Engineer: The target is a BppU N-terminal domain-containing protein from Ruminococcus.

Target sequence: MQSIKFYDELPDMEFTAGDTLKTFVVEANMDLRGTRMFVILARKTNPVEEVLSVECTLVNDRTYKVQLTSAHTKGLSEGLYEMHFSLRAPDGINHYDKLRGDVYVHAAGGDANG

Starting minibinder: MKNNKDSIELIFRFLYQSKDGDNPMIHEIAVQLDLKTGKSKILYVSDGYPDEDYEKFLEEVEEL

In silico complex, binder last:
Amino acid sequence: MQSIKFYDELPDMEFTAGDTLKTFVVEANMDLRGTRMFVILARKTNPVEEVLSVECTLVNDRTYKVQLTSAHTKGLSEGLYEMHFSLRAPDGINHYDKLRGDVYVHAAGGDANG
Amino acid sequence: MKNNKDSIELIFRFLYQSKDGDNPMIHEIAVQLDLKTGKSKILYVSDGYPDEDYEKFLEEVEEL
């Protein structure tokens, strides 16, 4: 039995509003053609508020990639967010919202000239 | 068999910068998703490894 983190989630992450993040890559052990995948970012407010949903690109029959660019991140307020990935089945009905992780977003230092 | 219609394994690879760390690390998280129930289970999480391996990995992905 391999060692798994206490929480069933992505490692904690942080970035600054306006950053372009490194590409996320998801590989599967089976054919993903016909599915859709999204990375979703939500403010950890009460209730949780989804602020961003970015569709991943299937680059071969088993691999998705996605990049959160500065255009995606520049409008984010400083604070704690939750990120997760959503895999949608080919039938368009079933979807699986998995792999949640905390993300702290730092305010952009130079987004305003003051 | 892994392709037995009941589950799928997903491996997430991403670069993150820790709250206290200076060196971004590449992580792999393997997840088993039960397609009948929609429940998931983390199978393993790799230790981080150097950024140079991630750049090579990205080049391979972009060639796809």

All structures and outcomes here are computed predictions, untested by experiment.

Does the binder variant with L15E and D34R gain or lose affinity compared with the starting sequence?

Analyst: It loses predicted affinity, so the start remains the parent sequence. The mutations add a charge to the binder's first strand and reverse one on its second. Neither design is placed reliably on the target, so contacts cannot explain the loss.

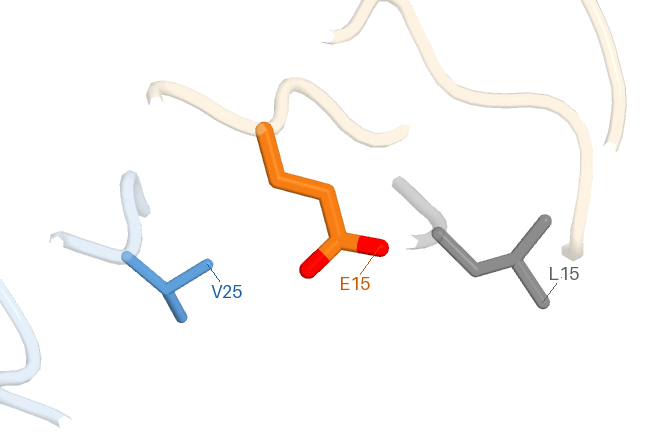
L15E near target V25, with the old binder laid onto the new pose, the old side chain gray, the new one orange and target residues blue. Only one of the repeated predictions is pictured each time, with dashes for its possible hydrogen bonds; some don't hold up in repeat predictions, and the text doesn't count them.

Engineer: Imagine a version that differs from the parent only by K2I and I11V. How does its affinity compare?

Analyst: Predicted affinity is higher, and this becomes the parent. A credible pose appears, with binder V11, in the first strand, making a backbone-to-backbone hydrogen bond with target E27, which suggests strand pairing. Binder I2, in a loop, grazes target M30. Either mutation could be responsible.

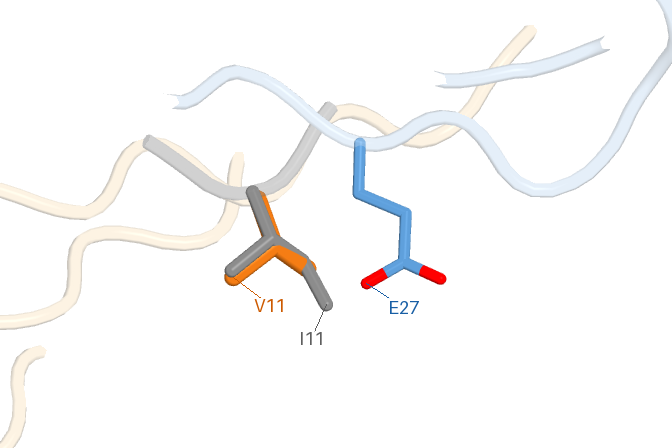
I11V beside target E27.

Engineer: What is the expected outcome of L10A, F14M, I29L and G38E?

Analyst: Binding is predicted to be greatly diminished, so the parent stays. In the parent, binder L10 rests on target V26 and A28, binder F14 on target P11 and F24, and binder I29 on target L10. Binder G38 hydrogen-bonds through its backbone to target K98. The variant has no dependable pose, and no single mutation can be blamed.

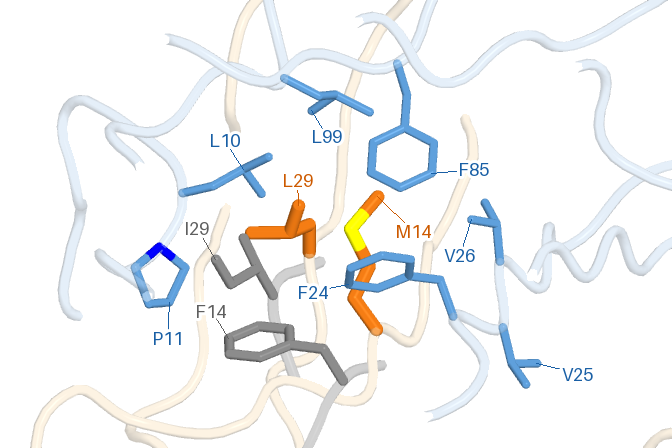
F14M and I29L with target L10, P11, F24 and V26.

Engineer: Does the F12D variant gain or lose affinity?

Analyst: It loses a great deal of predicted affinity and is dropped. Binder F12 reaches from the first strand to target V26, F85 and L99, and with aspartate the pose becomes uncertain. A short, charged side chain probably cannot replace an aromatic ring in that hydrophobic patch.

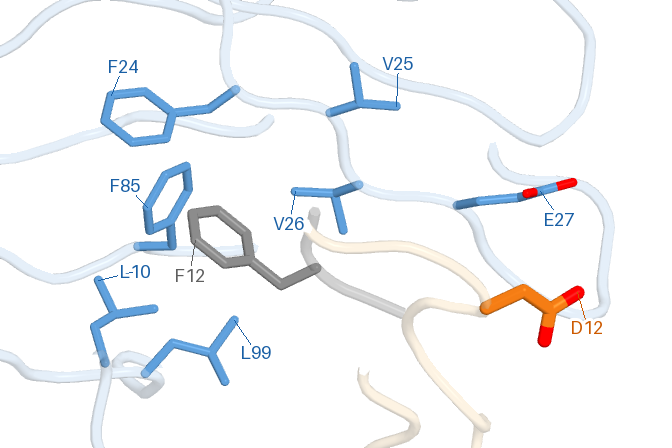
F12D laid onto the parent's pose, with target V26, F85 and L99.

Engineer: Suppose only L10H changes. How does affinity compare?

Analyst: It is predicted to be far lower, so leucine stays. Binder L10 lies against target V26 and A28, whereas the histidine variant finds no convincing placement. A polar ring likely suits those aliphatic neighbors poorly.

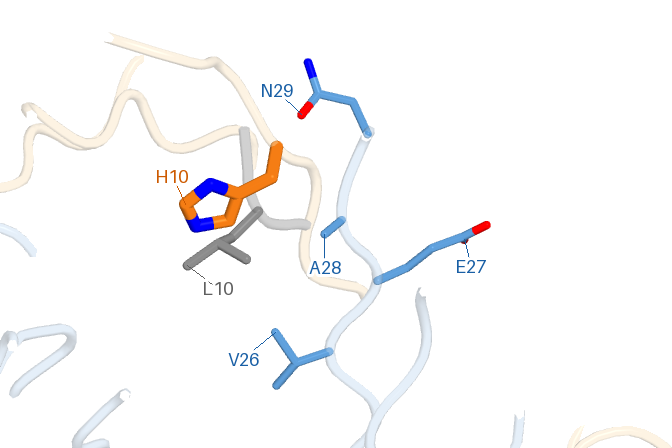
L10H laid onto the parent's pose, with target V26 and A28.

Engineer: What should we expect from I42V?

Analyst: Predicted binding is essentially unchanged, and the parent is kept. On the binder's third strand, isoleucine brushes target Y7 and D8, while valine sits against target E9. This contact with a target loop seems to tolerate losing one carbon.

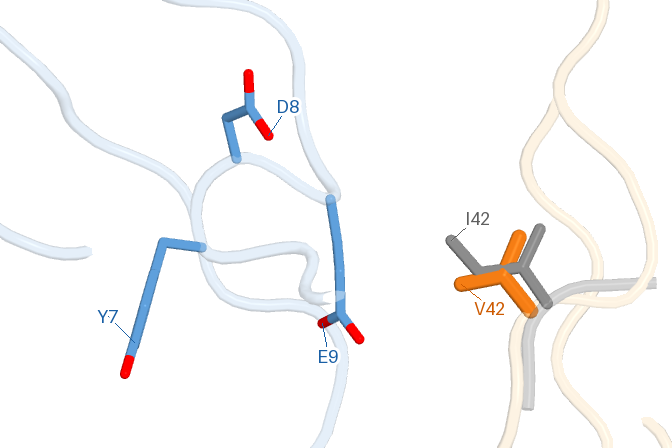
I42V with target Y7, D8 and E9.

Engineer: Do M1S, E9D, F14D and V45E together gain or lose affinity?

Analyst: They gain predicted affinity, and all carry forward. Binder D9 keeps glutamate's backbone bonds and packing with target N29 and adds a hydrogen bond, perhaps because the shorter side chain fits better. Binder position 14 goes from packing against target P11 and F24 to skimming F24. Binder E45 just reaches target K5, and position 1 stays free.

The pose also shifts. Binder I2 meets target L87, and binder R13 and Y54 meet target V25, while binder E55 loses a salt bridge to target K22. The gain cannot be assigned to one mutation.

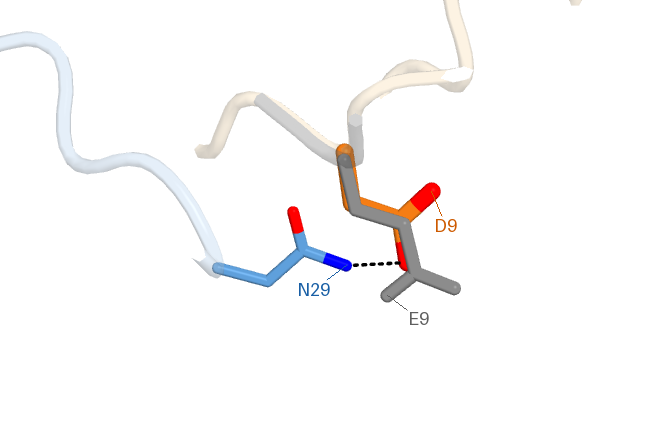
E9D beside target N29.

Engineer: Picture the new parent with D9N, V11A, I29Y and E45V. How does it compare?

Analyst: Modelled affinity is lower, so none is kept. Binder N9 loses the extra hydrogen bond to target N29, while binder A11 preserves the backbone bond to target E27. Binder Y29 gains packing on target L10 and P11, and binder V45 on target Y7, but the binder's helix loses contacts with target T63 and K65. The losses may outweigh the new packing.

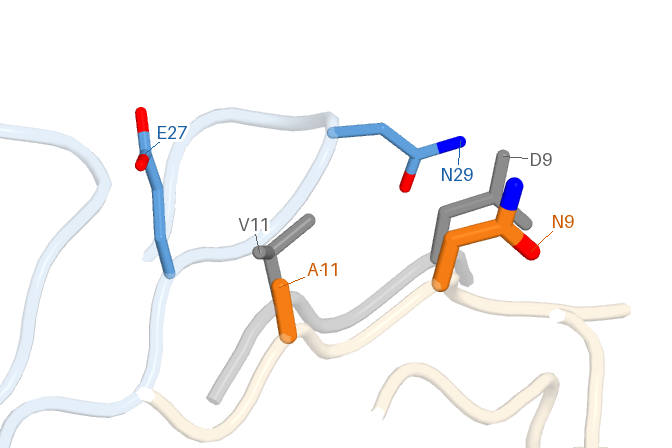
D9N and V11A with target E27 and N29.

Engineer: What is the expected outcome of L10T?

Analyst: Much weaker binding is predicted, and the parent stands. Leucine's packing on target V26 and A28 gives way to an unreliable pose. Threonine generally suits strands, so this result, alongside histidine's, suggests that the site needs leucine's nonpolar bulk.

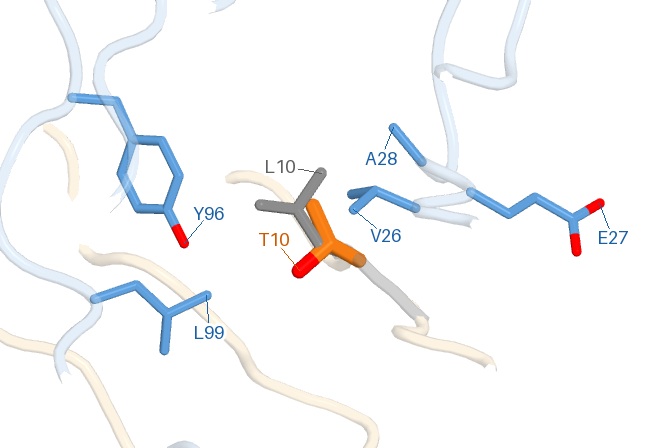
L10T with target V26, A28, Y96 and L99.

Engineer: Does a variant with D9Q, F12R, I29V and L64D gain or lose affinity?

Analyst: It loses heavily in the prediction and is discarded. Binder Q9 keeps the bonds to target N29, and binder position 29 still lacks steady contact. Binder R12 lies against target V26, F85 and L99 and bonds to the L99 backbone. At the binder's end, D64 loses a backbone bond to target K65 and most contact with target V59, and the pose moves. Placing arginine's charge in a hydrophobic patch is a plausible cost, though it is not isolated here.

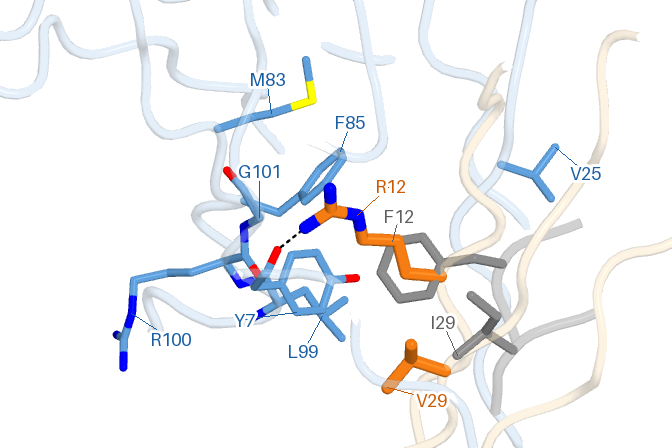
F12R and I29V with target Y7, V25, F85 and L99.

Engineer: If S40V is the only difference, how does affinity compare?

Analyst: Computed affinity is higher, making this the parent. Serine on the binder's third strand hardly reaches target L99, whereas valine packs against both K98 and L99. Its methyl groups probably suit the leucine and the nonpolar stem of the lysine. Binder F12 also gains target F24, and binder Y54 trades packing on target V25 for a hydrogen bond to target E27.

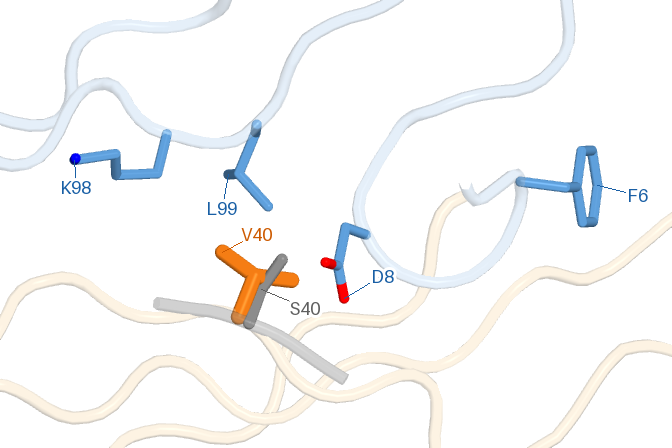
S40V with target K98 and L99.

Engineer: What outcome is expected for Y16F, I42V, L58Y and L64N?

Analyst: Diminished binding is predicted, so the parent is unchanged. In the binder's helix, L58 packs against target V25, while tyrosine instead contacts target T23 and bonds to its backbone. Binder position 16 still grazes target K22, position 42 adds target D8 to its Y7 contact, and position 64 keeps its backbone bond to target K65. Leaving V25 may be the cost, but the mutations are not separated.

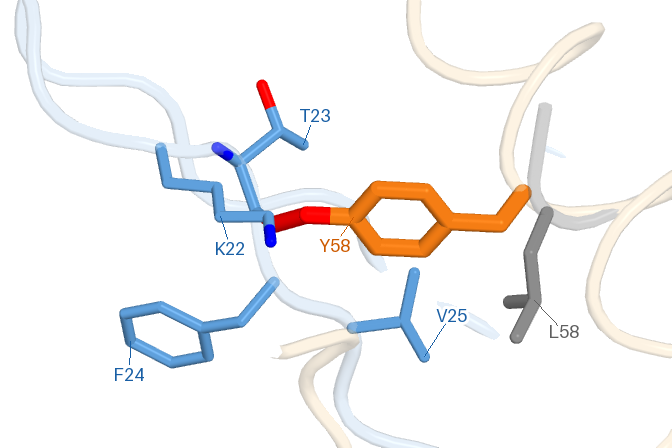
L58Y with target T23 and V25.

Engineer: Do N3L, K39D, E55I and L64Q gain or lose affinity?

Analyst: They gain predicted affinity and enter the parent sequence. Binder L3 turns a glancing loop contact into packing on target P90 and D91. Binder D39 forms a salt bridge with target K98, where lysine had no steady partner. Binder position 55 stays off the target, and binder Q64 loses the backbone bond to target K65. Both the packing and the complementary charge could contribute.

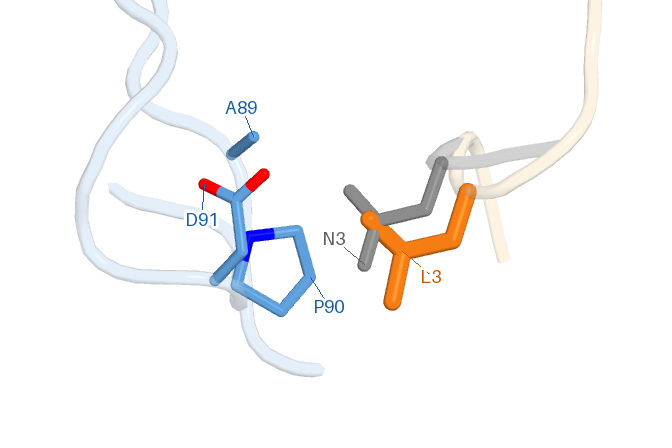
N3L with target A89, P90 and D91.

Engineer: Imagine adding I2V, L3Y, V11R and I29L. How does affinity compare?

Analyst: It is predicted to be lower, so these are left out. Binder I2 touches target M30, T35, A89 and P90, but valine keeps only M30. Binder Y3 holds target P90 and loses D91, and binder L29 loses target L10 and P11. Binder R11 retains the backbone bond to target E27. Thinner packing overall may explain the decline.

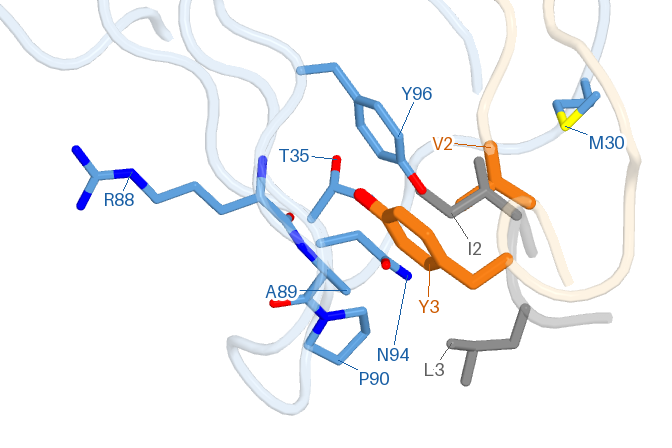
I2V and L3Y with target M30, T35, A89 and P90.

Engineer: What is the expected outcome of L58M?

Analyst: Predicted binding is about the same, and leucine is retained. Both side chains rest on target V25, so a similarly sized nonpolar residue appears sufficient. Elsewhere, binder D14 and E45 gain hydrogen bonds to target S3 and Y7, while some packing on target L10 and P11 disappears.

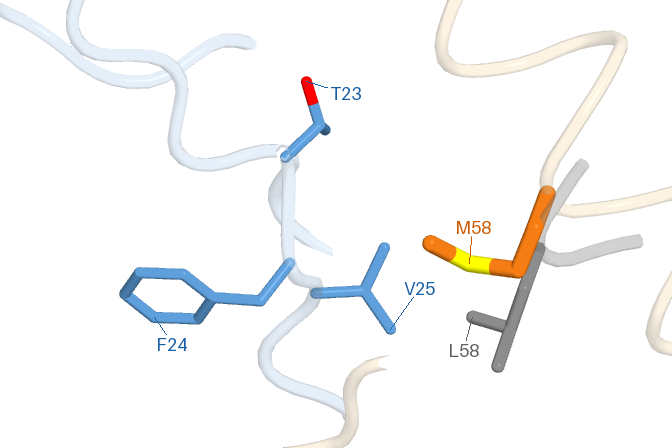
L58M with target T23, F24 and V25.

Engineer: Does the variant with I29L and E62I gain or lose affinity?

Analyst: Neither; predicted affinity is conserved, and the parent stays. Binder position 29 moves from target L10 and P11 to target F6, and binder position 62 swaps a hydrogen bond with target T23 for packing. Binder F12 and H27 lose some contacts, which the new packing may offset.

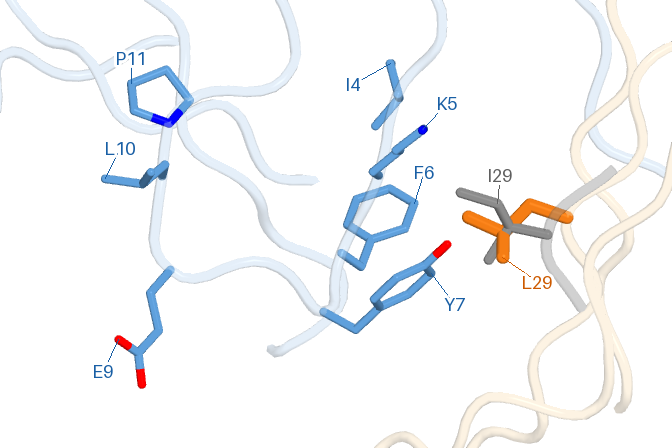
I29L with target F6, L10 and P11.

Engineer: Which design is best overall?

Analyst: The current parent, which carries M1S, K2I, N3L, E9D, I11V, F14D, K39D, S40V, V45E, E55I and L64Q. It is predicted to bind far better than the start, with a confidently modelled interface.

Final sequence: SILNKDSIDLVFRDLYQSKDGDNPMIHEIAVQLDLKTGDVKILYESDGYPDEDYIKFLEEVEEQ

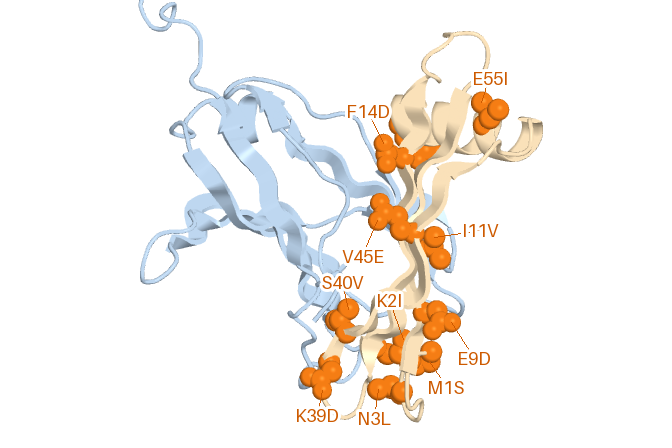
The final complex, with the target pale blue, the binder pale orange and side chains that differ from the start as orange spheres.

Engineer: What does this target want from a binder?

Analyst: The predictions favor a paired strand, with the backbones of binder positions 9, 11 and 13 bonding to target N29, E27 and V25. Aspartate at 9 adds a further hydrogen bond. The positions in between call for large nonpolar side chains: leucine at 10 against target V26 and A28, and phenylalanine at 12 against target L10, F24, V26, F85 and L99.

Around that strand, they favor valine at binder position 40 against target K98 and L99, and leucine or methionine at 58 against target V25. Isoleucine at binder position 2 and leucine at 3 cover the target loop around P90, and aspartate at 39 pairs with target K98, though support for these comes only from combined mutations.

The main things to avoid are small or polar residues at binder position 10 and charge of either sign at 12. Every variant with such a change is predicted to bind far more weakly.